The target is a TF-B3 domain-containing protein from Eucalyptus grandis, or possibly one domain of it: MDEERARRVKSSEGANVVVWDADTRSEHRLVFAYWGLSGSYVLKGCWTKEFVQRRGLAEGDEIGIHWDPIVSKFDFSFLHKAN

The starting binder is an antibody Fv: VH: QVQLVQSGAEVKKPGSSVKVSCKASGGTSSNYKIGWVRQAPGQGLEWVGSVVPIYGTANYARKFQGRVTITADKSSNIAYMELTSLRFEDTAVYYCARLPYGLIKLDDDDEDELEMVWGQGTTVTVSS VL: QSALTQPPSASGSPGQSVTISCTGTYNDILDGEQVSWYQQHAGKVPKLMIFEDSKRPSGVPDRFSGSKSGNTASLTVSGLQAEDEADYYCSSFDETQKINVFGGGTKLTVL

Co-folded model of the target and the binder:
Amino acid sequence: MDEERARRVKSSEGANVVVWDADTRSEHRLVFAYWGLSGSYVLKGCWTKEFVQRRGLAEGDEIGIHWDPIVSKFDFSFLHKAN
Amino acid sequence: QVQLVQSGAEVKKPGSSVKVSCKASGGTSSNYKIGWVRQAPGQGLEWVGSVVPIYGTANYARKFQGRVTITADKSSNIAYMELTSLRFEDTAVYYCARLPYGLIKLDDDDEDELEMVWGQGTTVTVSS
Amino acid sequence: QSALTQPPSASGSPGQSVTISCTGTYNDILDGEQVSWYQQHAGKVPKLMIFEDSKRPSGVPDRFSGSKSGNTASLTVSGLQAEDEADYYCSSFDETQKINVFGGGTKLTVL
Repeated sequence: MDEERARRVKSSEGANVVVWDADTRSEHRLVFAYWGLSGSYVLKGCWTKEFVQRRGLAEGDEIGIHWDPIVSKFDFSFLHKAN
Repeated sequence: QVQLVQSGAEVKKPGSSVKVSCKASGGTSSNYKIGWVRQAPGQGLEWVGSVVPIYGTANYARKFQGRVTITADKSSNIAYMELTSLRFEDTAVYYCARLPYGLIKLDDDDEDELEMVWGQGTTVTVSS
Repeated sequence: QSALTQPPSASGSPGQSVTISCTGTYNDILDGEQVSWYQQHAGKVPKLMIFEDSKRPSGVPDRFSGSKSGNTASLTVSGLQAEDEADYYCSSFDETQKINVFGGGTKLTVL
């Protein structure tokens, strides 16, 4: 993540990011933000609509999310269904 | 909503240890951090350390490193702060606080309503 | 020595504005970091007044405002009221310790 994006992540608005869903080959826009109150990072915005509802995710399902610095995107993977 | 209830007041001798508990009730989120803050009589607020109960990860302010241990039992929703080798200057009110902790947040709203809850405080008196 | 420096006291008359500063002492701790502000009345638990530099939690009056420029943050209390008399603390996350830190606190007196 470049310096400009890193600075925006720590701003009050957070940074717009692209999350790539390799399984469906689609891009989804979320907000990556910093919570300085706890010193932690969060992906927020339309997570429920863009992933939970779209992919049918349920409690106990395993997913992977990682940052790809080459293309400057997060990658989403569905790993394991809880059933 | 979420309430934090701390264990009762303690009177301890120098060189001993104290363990303060902080029980969370009324909450449903598993993604939070428990921070510990103290305030000596007539003095300011001071962060002691924190724990993320779901991971067990604890961090301590440099001043307390080596004397403090902060743990959590996520099955009971109780966090603990243990301070050893007590000194007179450790006399203070010790607060726990619940802080929002990120990973992936459900997207109900882009408003950043952060919930922060404080325990009632536990007075620890170090006296000979 | 606190990592965040605040004036020990501030004062104003009812209806005036007062500004409390918070400056990083080491490592430019506030530059590129978020600041929060806490109010504490005597004998009470602290209350979060400002987070993420300038945001107010629900229930905090809009006469409390926060800003940050570089390594200095500011809390401004406008339309000062007697109930605003309290201690005020800034706080931020310290990446080197992986824990938050407080400023030394400012006692606000309403004259």

The site centers on target strands bearing Y34, W35 and G39 to K44, joined by a loop through L37 and S38. The binder's long CDR-H3 pairs its backbone with Y41 and L43 and reaches W47, T48 and I65. The light chain meets K10, S12, Y34 and the connecting loop.

Binder residues carry H: for the heavy chain or L: for the light chain, numbered sequentially along each; target residues have no prefix. All structures and binding changes here come from computation, and none is measured. The starting binder is the first running best.

## Variant 1: H:D110Y

H:D110, in CDR-H3, only grazes G45. Substituting tyrosine leaves predicted binding about the same. The ring finds no lasting partner, which suggests that this position contributes little, and the aspartate stays.

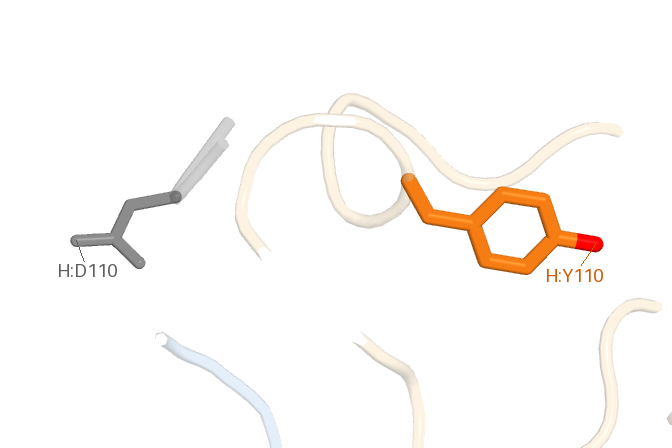
H:D110Y, with the old binder overlaid on the new pose, shows the old side chain in gray and the new in orange; target residues, otherwise blue, are too distant to appear. Each close-up shows one of several predicted models, with close polar atoms joined by dashes; the discussion ignores those that don't recur across predictions.

## Variant 2: L:E33M

In CDR-L1, L:E33 forms a salt bridge with K10 and both hydrogen-bonds to and rests against Y34. The calculation is indifferent to methionine here. Only the packing against Y34 survives, so the polar contacts seem dispensable, perhaps because water competes for them. The substitution is not kept.

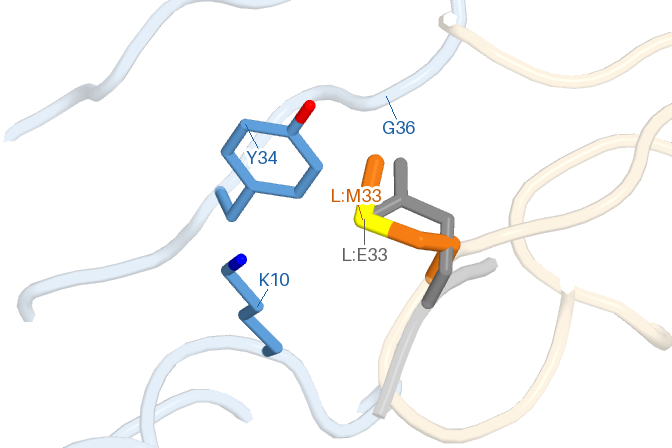
L:E33M beside target K10, Y34 and G36.

## Variant 3: H:L114I and L:E33Q

H:L114 lies against W35 and L37, while L:E33 engages K10 and Y34. Changing both brings no appreciable predicted change, and neither is kept. Isoleucine touches L37 alone. Glutamine loses the salt bridge but still hydrogen-bonds to Y34, as L:E95 now does too. Again the charge at L:33 looks optional.

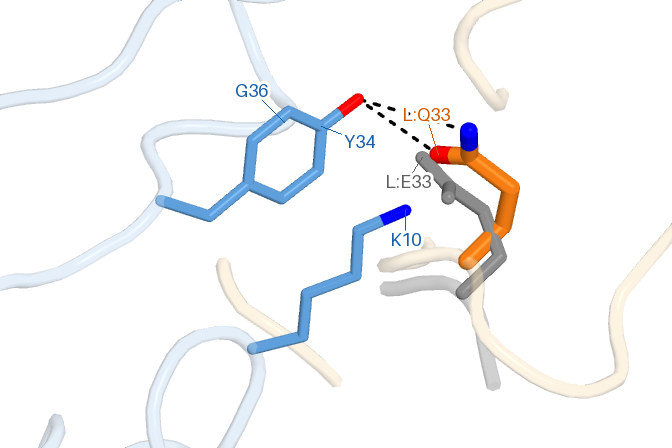
L:E33Q with target K10, Y34 and G36.

## Variant 4: H:K105M and H:D108W

H:K105 leans on W35 and pairs its backbone with L43, whereas H:D108 has no stable contact. The result is a large predicted gain, and this variant becomes the running best.

Methionine now packs against W47 and I65. Tryptophan covers V31, K44 and G45 and makes a backbone hydrogen bond with G45. H:G102 trades its bond to S40 for backbone pairing with Y41, H:L103 settles against L43 and I65, and the L:E33 salt bridge is lost. The loop appears to slip along the target strand into a register that buries more nonpolar surface, though neither substitution can be credited alone.

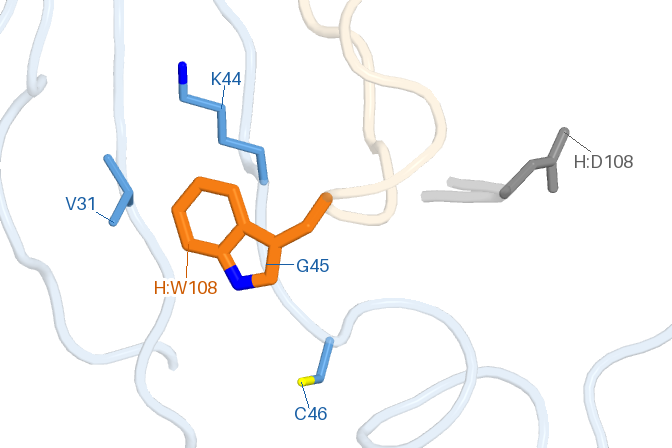
H:D108W near target V31, K44, G45 and C46, with the old binder overlaid on the new pose.

## Variant 5: H:M105Q and L:N100L

H:M105 sits against W47 and I65, and L:N100, in CDR-L3, brushes G36 and L37. This pair is strongly disfavored by the calculation and is dropped. Leucine packs against L37, but glutamine leaves the W47 and I65 patch for backbone pairing with L43, and H:L103 loses Y41 and V42. A polar amide may suit that patch poorly, although this variant cannot separate the substitutions.

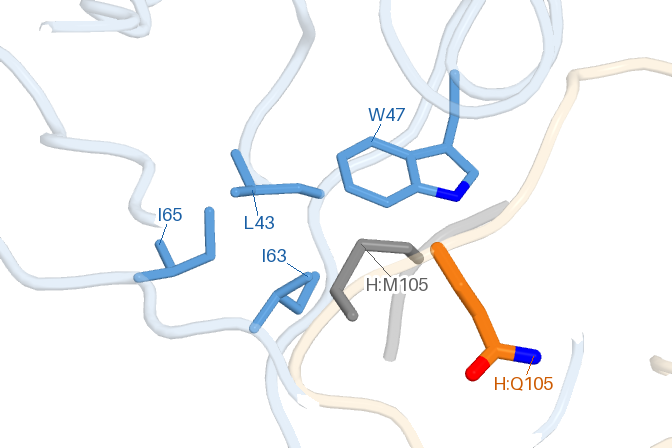
H:M105Q among target L43, W47, I63 and I65.

## Variant 6: H:L106W

H:L106 touches W35 and V42 while its backbone pairs with L43 and G45. With tryptophan, the binder is predicted to bind much more weakly, so leucine stays. The new residue keeps the same partners, and the contacts therefore do not explain the loss. One possibility is that the bulky ring strains the paired strands.

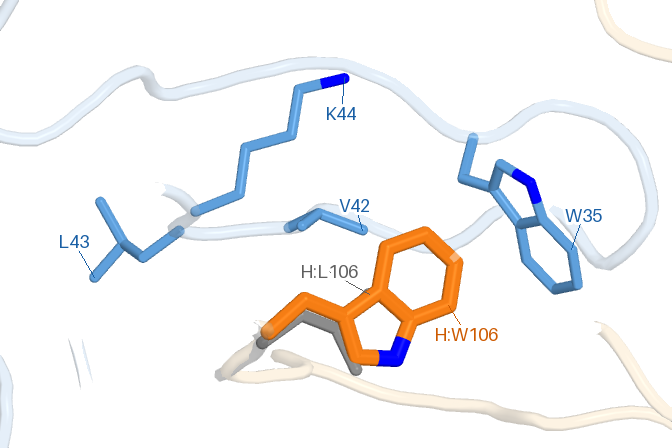
H:L106W against target W35, V42, L43 and K44.

## Variant 7: H:M105V and H:D107L

H:M105 contacts W47 and I65. H:D107 hydrogen-bonds to the backbone of W47 and T48, and also bonds to and packs against T48 itself. A large predicted loss follows, and the running best stands.

The pose shifts: valine pairs its backbone with Y41 and L43, and leucine moves onto W35, V42 and K44. Aspartate is well suited to capping the exposed backbone amides at the start of a helix, where W47 and T48 sit. Losing that cap, shortening the side chain at H:105, or both may displace the loop.

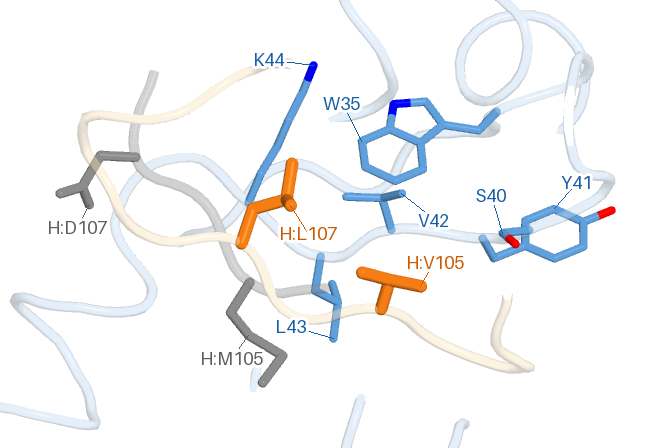
H:D107L and H:M105V along target W35 and S40 to K44, with the old binder overlaid on the new pose.

## Variant 8: H:G102A and H:L106F

H:G102 pairs with the backbone of Y41; H:L106 pairs with L43 and G45 and touches W35 and V42. The calculation strongly disfavors the combination, which is discarded. No reliable pose emerges, so there are no contacts to interpret. Both substitutions add bulk along the paired segment, and either might disturb it.

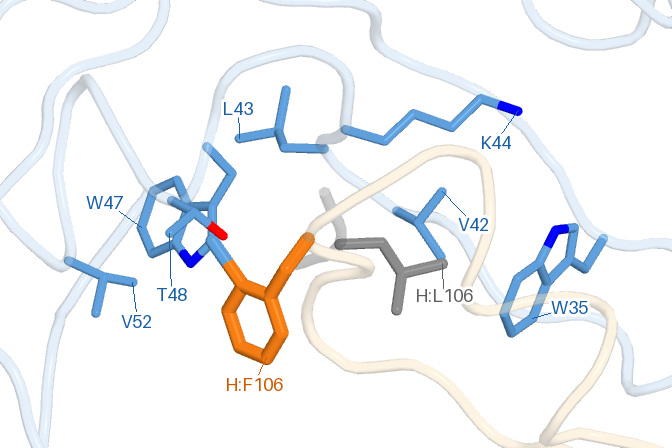
H:L106F with nearby target residues, including W35, V42, L43, K44 and W47.

## Variant 9: H:K33H and H:G102S

H:K33, in CDR-H1, lightly touches S38 and G39, and H:G102 bonds to Y41. Predicted binding falls sharply, and neither substitution is kept. The binder cannot be placed with confidence. Glycine's backbone freedom may matter at H:102, but both of its replacements come with another substitution, so this is only a suspicion.

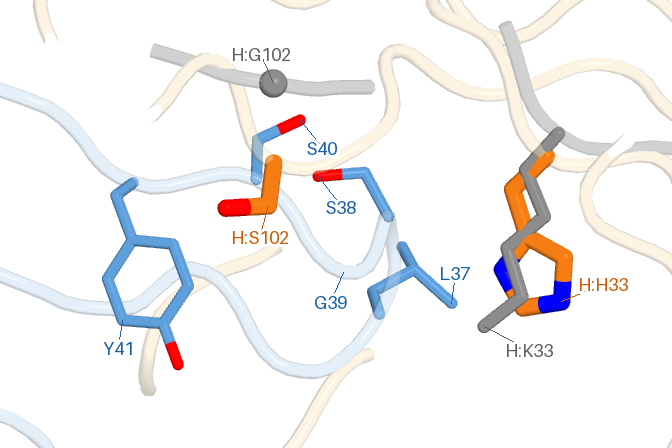
H:G102S and H:K33H near target L37 to Y41, with the variant overlaid on the earlier pose.

## Variant 10: H:L99V

Near the base of CDR-H3, H:L99 rests on L37 and S38. Valine makes little difference to the prediction, so leucine remains. The shorter side chain keeps only S38, which H:K33 now also packs against, while H:L103 loses V42. Reaching L37 from here appears unnecessary.

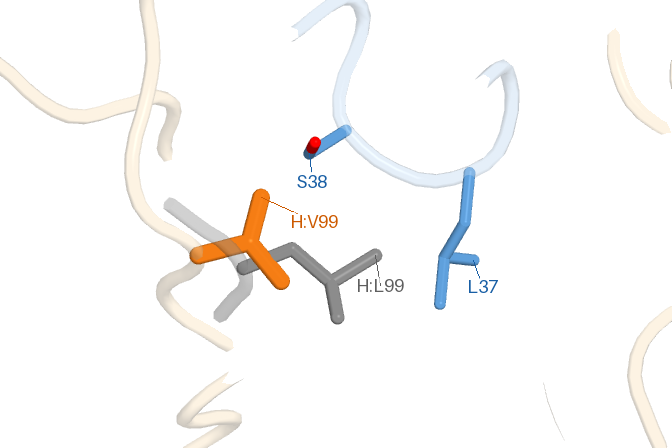
H:L99V beside target L37 and S38.

## Variant 11: H:L99N and H:D107S

H:L99 contacts L37 and S38, and H:D107 holds the helix start at W47 and T48. This variant is predicted to bind far more weakly and is set aside. Its pose is too uncertain to read. Serine may be a poor substitute for a charged helix cap, or asparagine may be too polar beside L37.

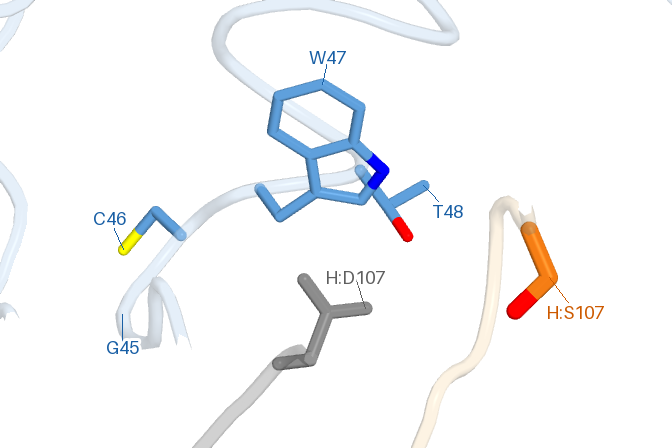
H:D107S near target G45 to T48, with the variant overlaid on the earlier pose.

## Variant 12: H:L114I and L:F51Y

Both H:L114 and the framework residue L:F51 pack against W35. Together the substitutions give a large predicted loss and are dropped. No dependable pose is available to explain it. H:L114I is tolerated in variant 3, which casts some suspicion on the tyrosine hydroxyl, but that earlier binder has a different CDR-H3 arrangement.

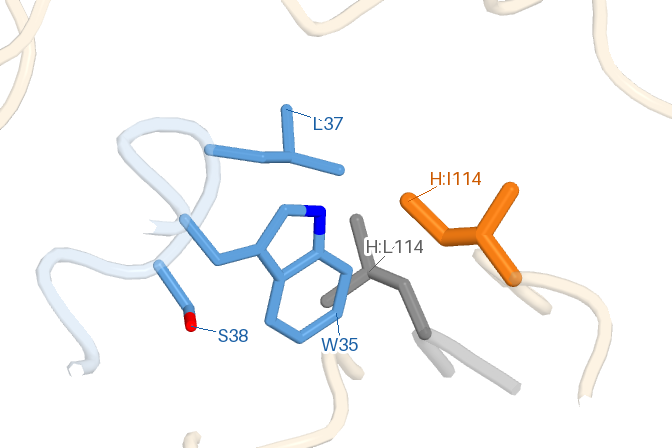
H:L114I with target W35, L37 and S38.

## Variant 13: L:N100L

L:N100 makes only glancing contact with G36 and L37. On its own, leucine is favored by the calculation and joins the running best.

It merely brushes L37, so the benefit may be indirect. H:L114 gains a backbone hydrogen bond to W35 and packing against V42, and L:E33 regains its salt bridge with K10, while H:L99 loses L37 and H:I104 loses W35. This result also points to H:M105Q as the likely cause of the loss in variant 5.

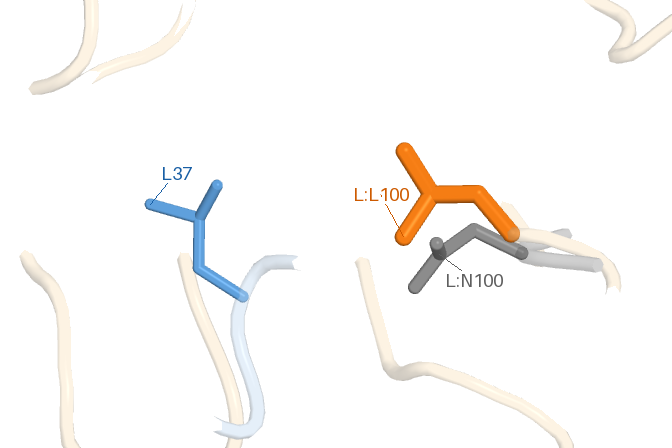
L:N100L beside target L37, with the old binder overlaid on the new pose.

## Variant 14: H:L106I and H:E111I

In the running best, H:L106 pairs its backbone with L43 and G45, while H:E111 touches W35 and forms a salt bridge with K44. The variant is predicted to bind more tightly, and both substitutions carry forward.

H:I106 preserves the pairing and adds packing against K44. H:I111 keeps W35 without the salt bridge, and H:M105 gains L43. Beta-branched residues tend to favor strands, and a nonpolar side chain suits a tryptophan face, so either substitution could be responsible.

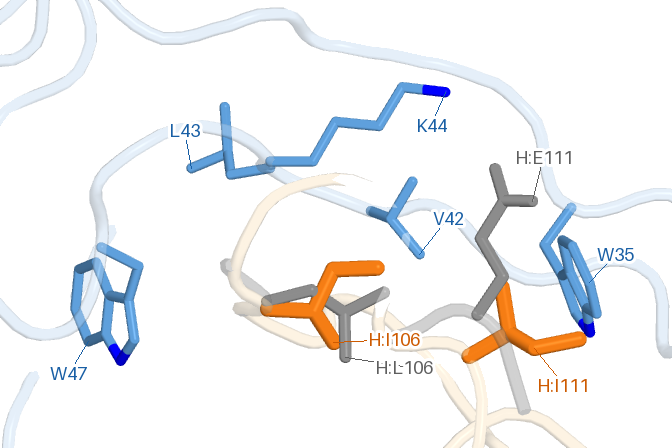
H:L106I and H:E111I with target W35, V42, L43, K44 and W47.

## Variant 15: H:Y101M and H:I111G

H:Y101 skims S40, and H:I111 lies against W35. The predicted loss is large, leaving the running best unchanged. Methionine skims S40 much as tyrosine does, but glycine hardly reaches W35. Lost packing and added loop flexibility at H:111 offer the likelier explanation, though H:Y101M is not ruled out.

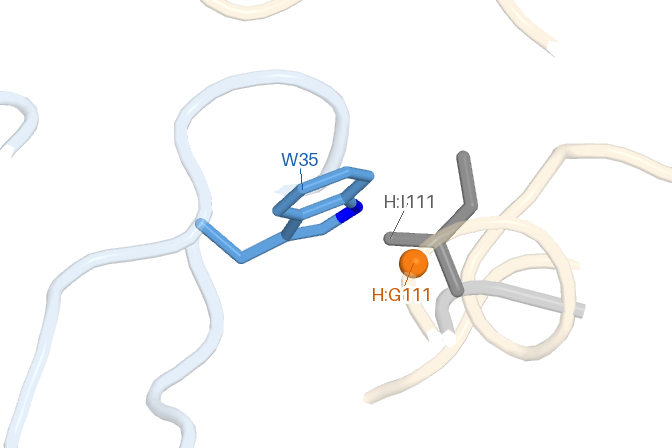
H:I111G beside target W35.

## Variant 16: H:M105K and L:L100N

These substitutions restore starting residues where H:M105 packs against L43, W47 and I65 and L:L100 grazes L37. The reversal is heavily disfavored by the calculation and is not kept. No trustworthy pose results. Burying lysine in a nonpolar patch should be costly, and variant 13 suggests that giving up the leucine also contributes.

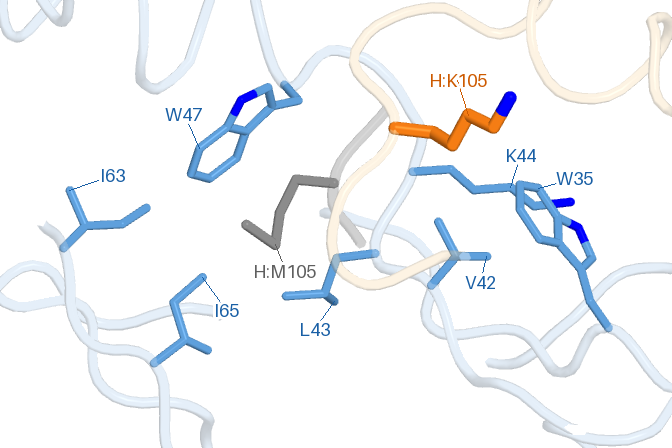
H:M105K with surrounding target residues, including L43, W47, I63 and I65.

## Variant 17: H:I104D and H:I111T

H:I104 pairs its backbone with Y41 and L43, and H:I111 contacts W35. Much weaker binding is predicted, so both isoleucines stay.

The pose shifts, and although threonine still touches W35, aspartate has no lasting contact. H:G102 loses its pairing with Y41, and H:L103 loses F32 and Y41. Aspartate is a poor strand former and plausibly unsettles this segment, but its effect is not isolated.

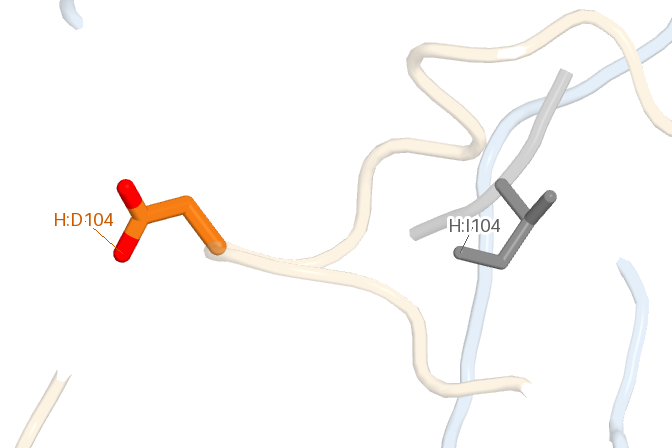
H:I104D, with the old binder overlaid on the new pose and no target residue near enough to draw.

## Variant 18: H:I106F

H:I106 pairs with L43 and G45 and packs against K44. Phenylalanine produces a large predicted loss and is rejected. It keeps those contacts and even adds V42, so the contacts give no explanation. Together with H:L106W, the result suggests that aromatic bulk fits this position poorly.

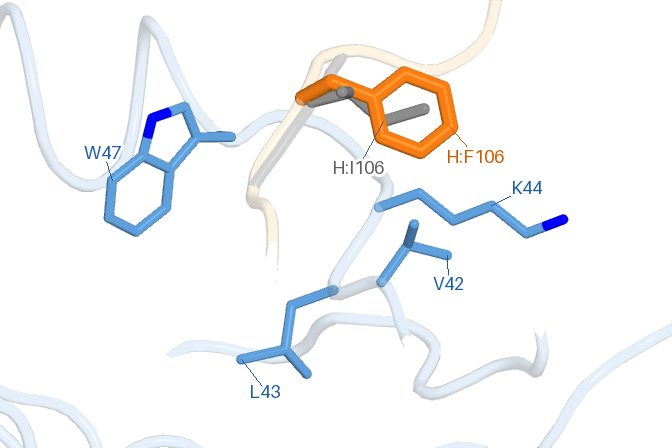
H:I106F against target V42, L43, K44 and W47.

## The final design and what the target wants

The best design overall is variant 14: VH: QVQLVQSGAEVKKPGSSVKVSCKASGGTSSNYKIGWVRQAPGQGLEWVGSVVPIYGTANYARKFQGRVTITADKSSNIAYMELTSLRFEDTAVYYCARLPYGLIMIDWDDIDELEMVWGQGTTVTVSS VL: QSALTQPPSASGSPGQSVTISCTGTYNDILDGEQVSWYQQHAGKVPKLMIFEDSKRPSGVPDRFSGSKSGNTASLTVSGLQAEDEADYYCSSFDETQKILVFGGGTKLTVL

It carries H:K105M, H:L106I, H:D108W, H:E111I and L:N100L. Its interface is modelled with confidence, and it is predicted to bind far more tightly than the start.

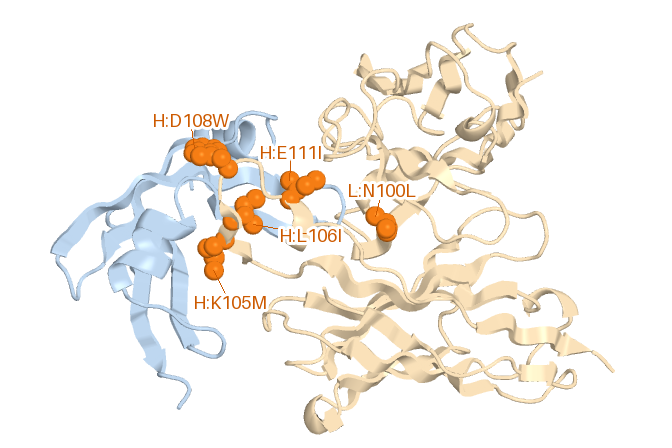
The whole final complex, with the target pale blue, the binder pale orange and side chains that differ from the start as orange spheres.

The predictions favor a CDR-H3 that lies along the target as an extra strand, with H:G102, H:I104, H:I106 and H:W108 supplying backbone bonds across Y41, L43 and G45. Nonpolar side chains flank this pairing: H:L103 and H:M105 cover the patch around L43, W47 and I65, and H:W108 reaches V31. H:D107 provides a polar anchor at W47 and T48.

Around W35, the favored design places hydrophobic H:I111, H:L114 and L:F51, and leucine is preferred to asparagine at L:100, near L37. L:Q34 and L:E95 hydrogen-bond to Y34. Salt bridges to K10 and K44 appear dispensable.

The clearest thing to avoid is an aromatic residue at H:106, where the predictions prefer leucine or isoleucine. With less certainty, because the evidence comes from paired substitutions, they also disfavor polar or short side chains at H:105, replacing H:G102 or H:D107, aspartate at H:104 and glycine at H:111.